# Fitting a minibinder to the helical face of FrmR

How does a small protein grip a surface where glycine and alanine leave the backbone exposed, while arginine, glutamine and serine nearby need polar partners to replace water? This is the problem posed by a helical site on FrmR, a bacterial transcriptional repressor, here paired with a 66-residue minibinder. All structures and binding effects described are computed, not measured.

Target sequence: MPHSPEEKKQALVRVRRIKGQIAALEQAIENEAECSSLLQQLASVRGAVKGLMTVVLESYLREEFPDTNKRRGSQTKSINDAISIVRSYLR

Starting binder: SGNLTEDEMLILEYQVANKAVEKVPGAVMDHDKEEALVDKLIEKYKANPSLTKEELIEFAMEILRQ

The two are predicted to dock like this:
Amino acid sequence: MPHSPEEKKQALVRVRRIKGQIAALEQAIENEAECSSLLQQLASVRGAVKGLMTVVLESYLREEFPDTNKRRGSQTKSINDAISIVRSYLR
Amino acid sequence: SGNLTEDEMLILEYQVANKAVEKVPGAVMDHDKEEALVDKLIEKYKANPSLTKEELIEFAMEILRQ
Repeated sequence: MPHSPEEKKQALVRVRRIKGQIAALEQAIENEAECSSLLQQLASVRGAVKGLMTVVLESYLREEFPDTNKRRGSQTKSINDAISIVRSYLR
Repeated sequence: SGNLTEDEMLILEYQVANKAVEKVPGAVMDHDKEEALVDKLIEKYKANPSLTKEELIEFAMEILRQ
């Protein structure tokens, strides 16, 4: 998972915000909000989760395939290509 | 109503943002826009904690109309 305190902190900020969004959605359902409002809130939550997934997957790929072999530029390009593919699936 | 935890603050401001979007015709909300709005709402509330939820909604609606 994230290697630095800053990466961990930024991931946790995202998680706490998603928690707030879900709690607001829960209360909207309890208060019988209109379906259009619930769908808009769900779309926003989906975007937030996808953003977090992208960050986590990028961190995972960099950890599993570290760019520590400076004499092998093709390995670095392959890792960046893999990250680009992951981003296309999360759109 | 002056001692909001961080979690209570986030719930309030997302509720405010959601209500404001409902009230502004043609408002489009995506993740980045919602996060920017919530940041402004948190800042606004911290500057004046006596603001009511309705007053925060009006502030959010004005931002969305821009």

At the start, the binder's first helix lays L10, I11 and Y14 against FrmR and forms polar contacts through E6, Q15, N18 and E22. Its second helix contributes H31, E34, E35 and D39. Mutations always refer to the binder, and each candidate is made from, and compared with, the best design so far.

## L10A/N18K/M29F

Q: How does L10A/N18K/M29F compare with the starting design?

A: It underperforms badly in silico and is dropped. In helix 1, L10 rests against target R16 and N18 hydrogen-bonds to target Q41, while loop residue M29 only grazes target Q40. The mutant cannot be placed reliably, so its contacts are unknown. Alanine offers less surface than leucine, and lysine replaces a compact amide with a long charged chain, but no single mutation can be blamed.

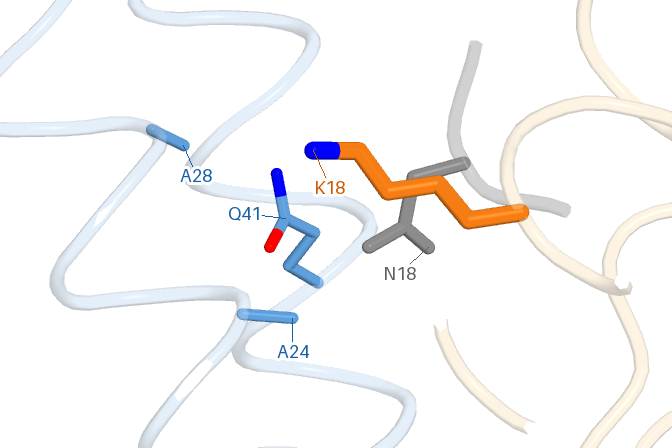
N18K near target A24, A28 and Q41, with the old side chain gray, the new one orange and target residues blue. The close-ups each come from a single predicted structure, whose polar contacts are dashed; a bond that most other predictions lack is treated as absent in the text.

## Q15A/E22A/E34Q

Q: What does Q15A/E22A/E34Q do to predicted affinity?

A: It stays about level, so the starting design remains. In helix 1, A15 gives up a hydrogen bond to target Q27, and A22 gives up one to target S37. In helix 2, Q34 keeps glutamate's bonds to target Q21 and S44. The lost bonds may be worth little, or gains and losses may cancel.

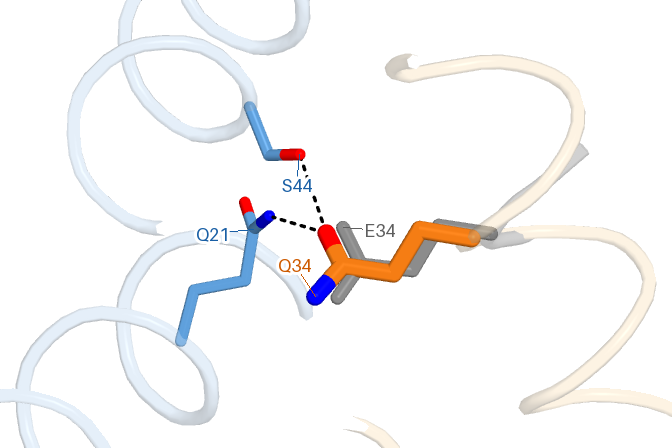
E34Q beside target Q21 and S44.

## I63V

Q: Does I63V change the likelihood of binding?

A: Binding is about as likely as before, by the model, and the mutation is not kept. Position 63 lies in helix 3, where neither isoleucine nor the slightly smaller valine makes lasting contact with FrmR.

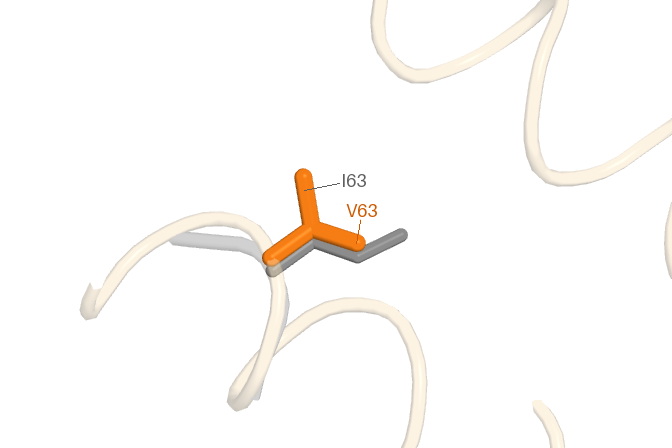
I63V, with no target residue close enough to draw.

## I11T/H31N/E34Q

Q: How does I11T/H31N/E34Q fare?

A: It outperforms the start in silico and becomes the best design so far. T11 in helix 1 still sits against target A23, and N31 in helix 2 still covers target G47 and A48. Q34 bonds to target Q21, though not to target S44 in this structure. The salt bridge from E6 to target R16 and the bond from Q15 to target Q27 also disappear. These contacts do not explain the gain, which belongs to the three mutations jointly.

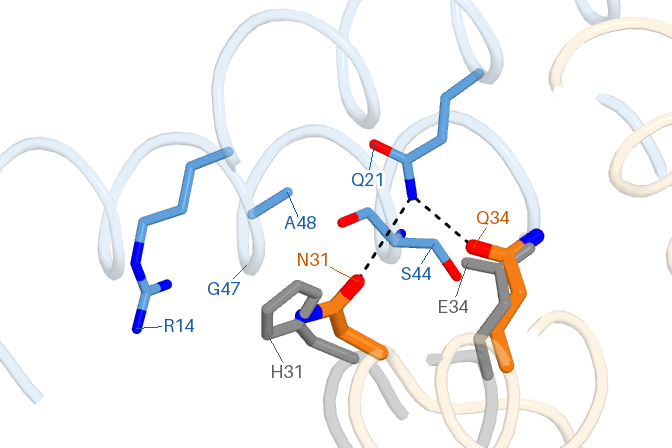
H31N and E34Q with target R14, Q21, S44, G47 and A48.

## Q15A

Q: What happens when Q15A is made alone?

A: Predicted affinity increases, and the mutation is carried forward. Q15 leans on target A24 but has already lost its hydrogen bond, while A15 just brushes target A24 and Q27. Alanine favors helices and may spare the cost of confining an unpartnered amide. In the earlier Q15A/E22A/E34Q candidate, the companion mutations or the different background may have hidden this benefit.

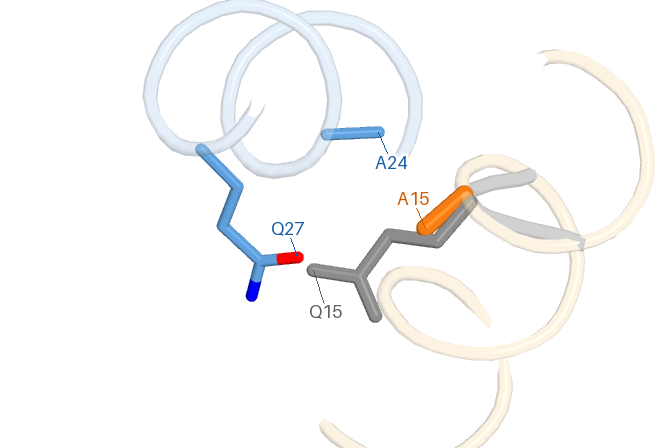
Q15A facing target A24 and Q27.

## M29T/Q34N

Q: How is M29T/Q34N expected to affect the complex?

A: The pair is predicted to destabilize it severely and is discarded. Beforehand, M29 skims target Q40 and S44, and Q34 bonds to target Q21. Afterwards, no dependable binding arrangement emerges. Asparagine keeps the amide but is one carbon shorter, so it may fail to reach its partner, although the loop mutation could also be responsible.

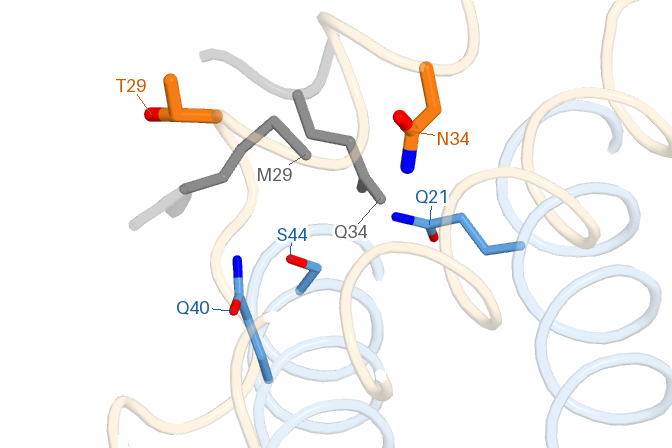
Q34N and M29T laid onto the earlier design's pose, with target Q21, Q40 and S44.

## E13M/V21F

Q: What follows from E13M/V21F in helix 1?

A: This candidate is more likely to bind, by the model, and both mutations are kept. Position 13 has no persistent target contact before or after, and F21 loses valine's faint touch on target Q40. The new contacts appear in the loop, where M29 now lies against target Q40 and Q41 and hydrogen-bonds to the former through its backbone. The mutations may act indirectly by settling the loop, though their shares cannot be separated.

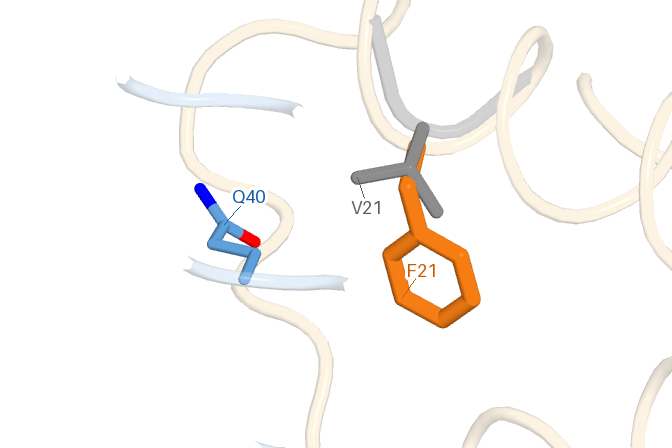
V21F near target Q40.

## Y14D/A27S/D39E

Q: Where does Y14D/A27S/D39E leave predicted affinity?

A: It decreases sharply, and the candidate is set aside. In the best design so far, Y14 spreads across target R17, G20 and Q21, loop residue A27 grazes target Q40, and D39 in helix 2 forms a salt bridge with target R17. The mutant has no trustworthy placement. Trading a broad ring for a small carboxylate is a plausible cause, but it is not isolated here.

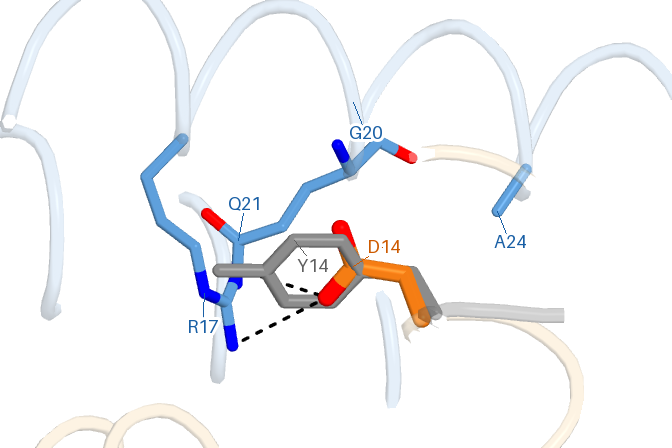
Y14D with target R17, G20, Q21 and A24.

## Y14W

Q: What is the effect of exchanging aromatic rings with Y14W?

A: The exchange is expected to reduce affinity greatly, so tyrosine stays. W14 still covers target G20 and Q21, and meets target R17 through a hydrogen bond to its backbone in place of the earlier packing. Elsewhere, M29 loses its backbone bond to target Q40, and Q34 its bond to target Q21. The larger ring seems to fit only at the expense of other contacts.

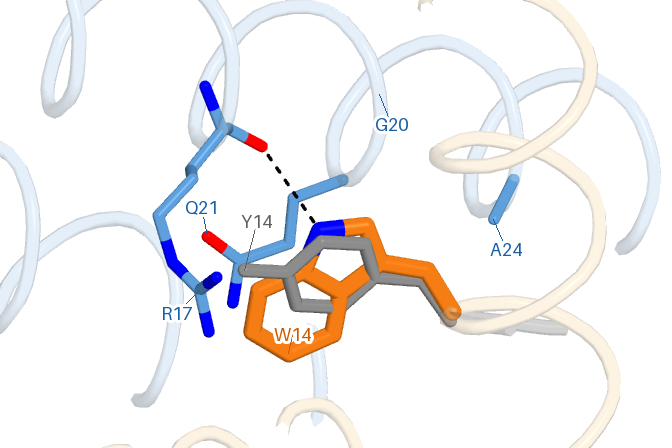
Y14W beside target R17, G20, Q21 and A24.

## Y14V/N18Y/N31Q

Q: How does Y14V/N18Y/N31Q perform?

A: By the model, it is far less likely to bind, and it is not kept. It alters the ring over target G20, the amide bonded to target Q41, and N31, which by now bonds to both the backbone and side chain of target S44. The resulting complex is too uncertain to interpret. Each mutation changes the size of an interface residue, so any could contribute.

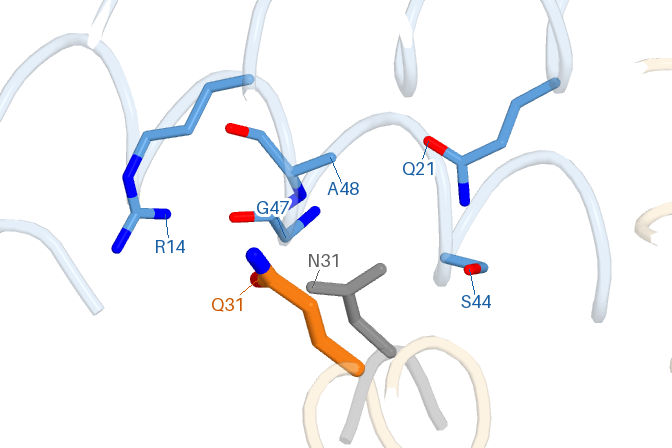
N31Q among target R14, Q21, S44, G47 and A48.

## M29R/D30G/I42A

Q: What does the model make of M29R/D30G/I42A?

A: It predicts a strongly destabilized complex, so the best design so far stands. M29 holds the loop against target Q40 and Q41, whereas neighboring D30 only brushes target S44, and I42 in helix 2 only brushes target R17. No credible pose shows what replaces these contacts. Added charge and a flexible glycine may unsettle the loop, and alanine may weaken the binder's own packing.

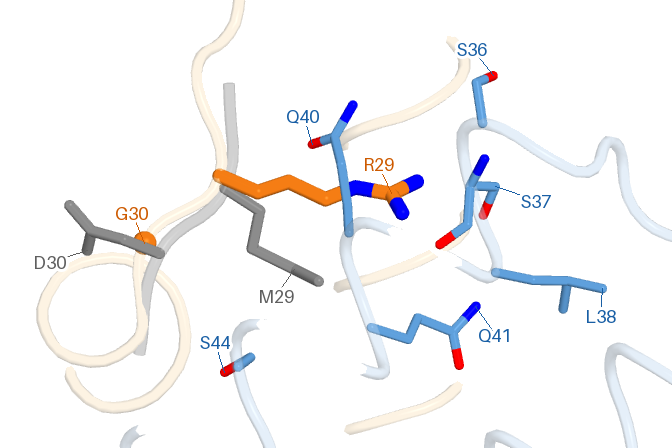
M29R and D30G laid onto the earlier design's pose, with target residues including Q40, Q41 and S44.

## L10W/M29Y/Q34Y

Q: How do the three aromatic residues of L10W/M29Y/Q34Y fare?

A: Together they underperform by a wide margin in silico and are dropped. Position 10 shifts from target R16 to target R17. Y29 touches target Q40 and A43 without the backbone bond, and Y34 leans on target S44 without either of glutamine's hydrogen bonds. Y14 gains a bond to target R17, but N31 loses part of its hold on target S44 and its contact with target A48. Bulk appears to displace well-matched polar contacts.

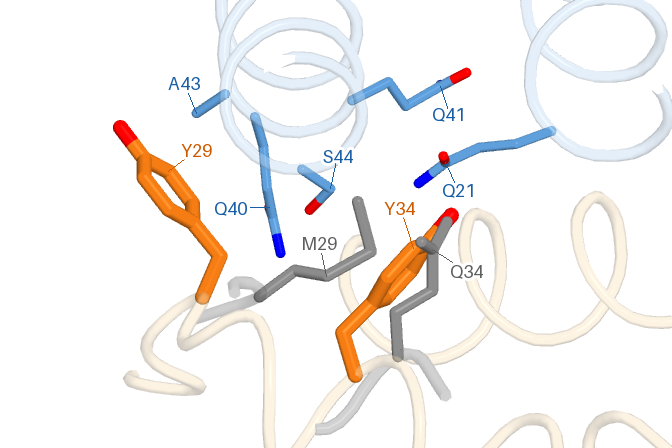
M29Y and Q34Y with target Q21, Q40, Q41, A43 and S44.

## Y14A

Q: What does Y14A do by itself?

A: Predicted affinity decreases steeply, and tyrosine is retained. A14 reaches only target Q21, leaving target R17 and G20. Q34 now rests against target Q21 but loses both hydrogen bonds, and N31 loses its bond to the backbone of target S44. Because glycine has no side chain, tyrosine probably fills the space above target G20 and helps set the position of helix 2.

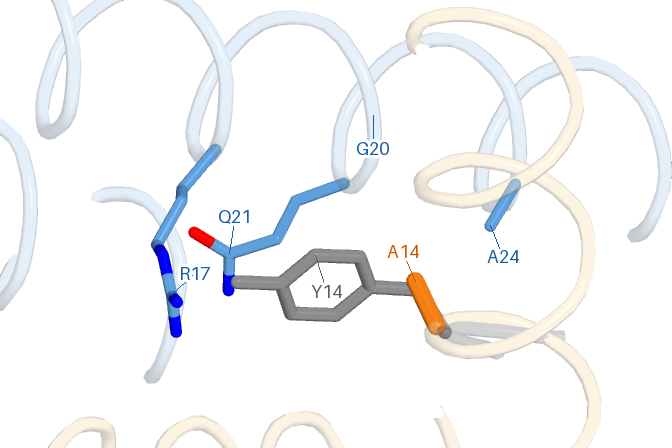
Y14A opposite target R17, G20, Q21 and A24.

## T5S/Q34F

Q: How does T5S/Q34F affect the chance of binding?

A: Binding becomes much less likely, by the model, and neither mutation is kept. Loop position 5 makes no stable target contact either way. F34 merely skims target Q21 and S44, since its ring cannot replace glutamine's hydrogen bonds. M29 loses its bond to target Q40 and its contact with target Q41, and N31 loses a bond to target S44. Q34F is the likelier cause, though it is not tested alone.

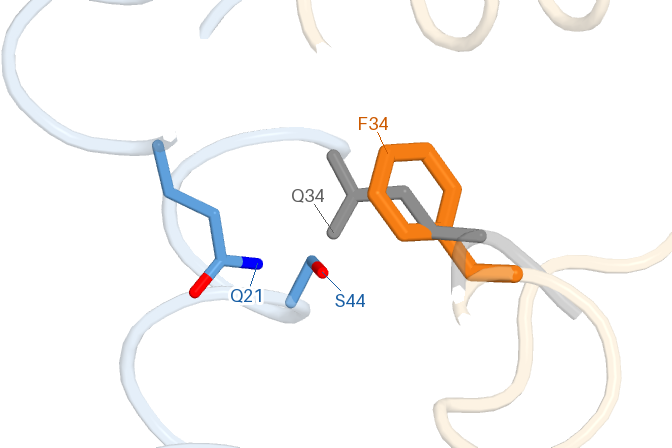
Q34F next to target Q21 and S44.

## Y14K/E22Q/D30G

Q: What is expected of Y14K/E22Q/D30G?

A: A large reduction in affinity is predicted, and the candidate is discarded. It removes the ring over target G20, alters the residue bonded to target S37, and trims the loop near target S44. The model cannot settle on a bound arrangement. All three mutations make the binder less negative, and lysine could be repelled by target R17.

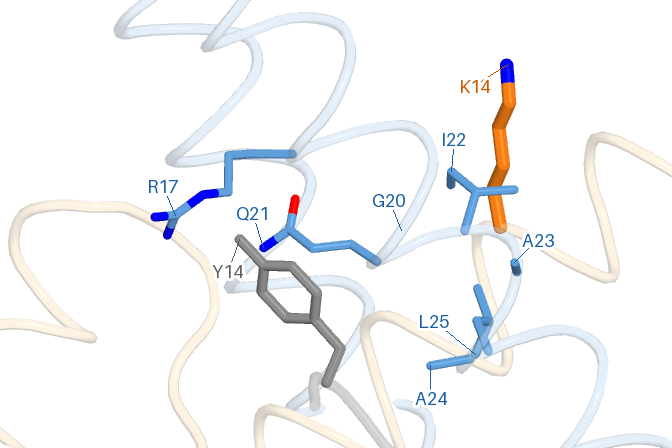
Y14K laid onto the earlier design's pose, with target residues including R17, G20 and Q21.

## L10Y

Q: How does L10Y compare with the best design so far?

A: The two perform about equally in silico, so leucine stays. Y10 keeps the contact with target R16 and extends to target R17, to which Y14 also gains a hydrogen bond. There seems to be room for a ring here, but the added contacts bring no clear advantage.

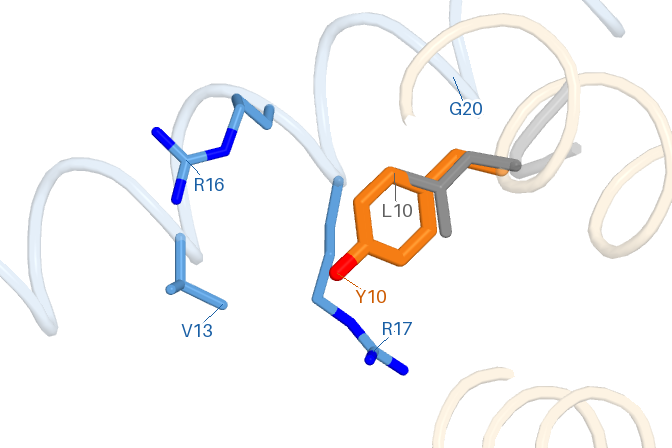
L10Y with target V13, R16, R17 and G20.

## Q34D

Q: What does Q34D do to the complex?

A: It is predicted to destabilize the complex greatly and is not adopted. Where glutamine bonds to target Q21 and S44, aspartate holds no lasting contact. The binder shifts, separating Y14 from target R17 and M29 from target Q40. Glutamate makes both bonds in the starting design, so short reach is a likelier explanation than negative charge alone.

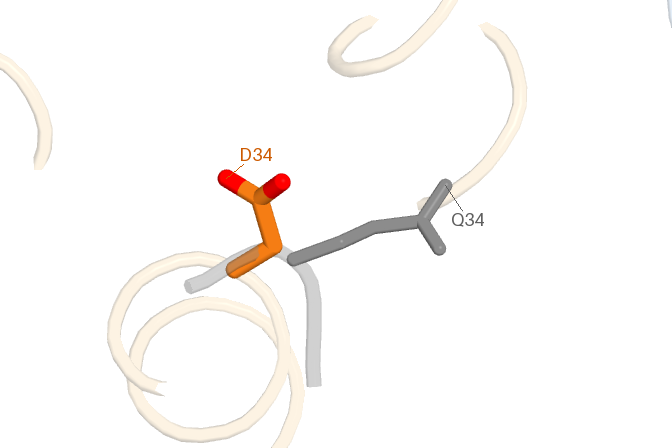
Q34D with the old binder laid onto the new pose and no target residue close enough to draw.

## The design with I11T/E13M/Q15A/V21F/H31N/E34Q

The best design overall combines I11T/H31N/E34Q, Q15A and E13M/V21F. It far outperforms the start in silico, and its interface is predicted with confidence.

Final sequence: SGNLTEDEMLTLMYAVANKAFEKVPGAVMDNDKQEALVDKLIEKYKANPSLTKEELIEFAMEILRQ

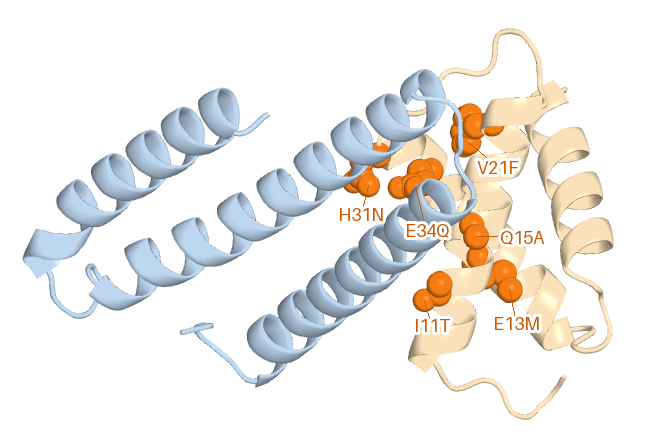
The whole final complex, with the target pale blue, the binder pale orange and side chains that differ from the start as orange spheres.

## What the predictions favor against FrmR

The predictions favor tyrosine at binder position 14, lying across target R17, G20 and Q21. At position 34 they favor a polar side chain long enough to reach target Q21 and S44, as glutamine and glutamate are. The best design also has a compact amide at 31 against target S44, G47 and A48, another at 18 bonded to target Q41, and methionine at 29 along target Q40 and Q41. The evidence for these three comes only from combined mutations.

Around this center, binder E35 and D39 pair with target R17, and binder D7 with target K19, although none is tested alone. T11 meets target A23, and E22 bonds to target S37. Alanine is preferred to glutamine at position 15, while position 10 accepts leucine or tyrosine.

The predictions argue against shrinking, enlarging or charging residue 14, and against short or aromatic side chains at 34. They also suggest caution in the loop, since every candidate that alters M29 or D30 fares far worse. Extra contacts at one position are worth having only if the rest of the modelled interface stays in place.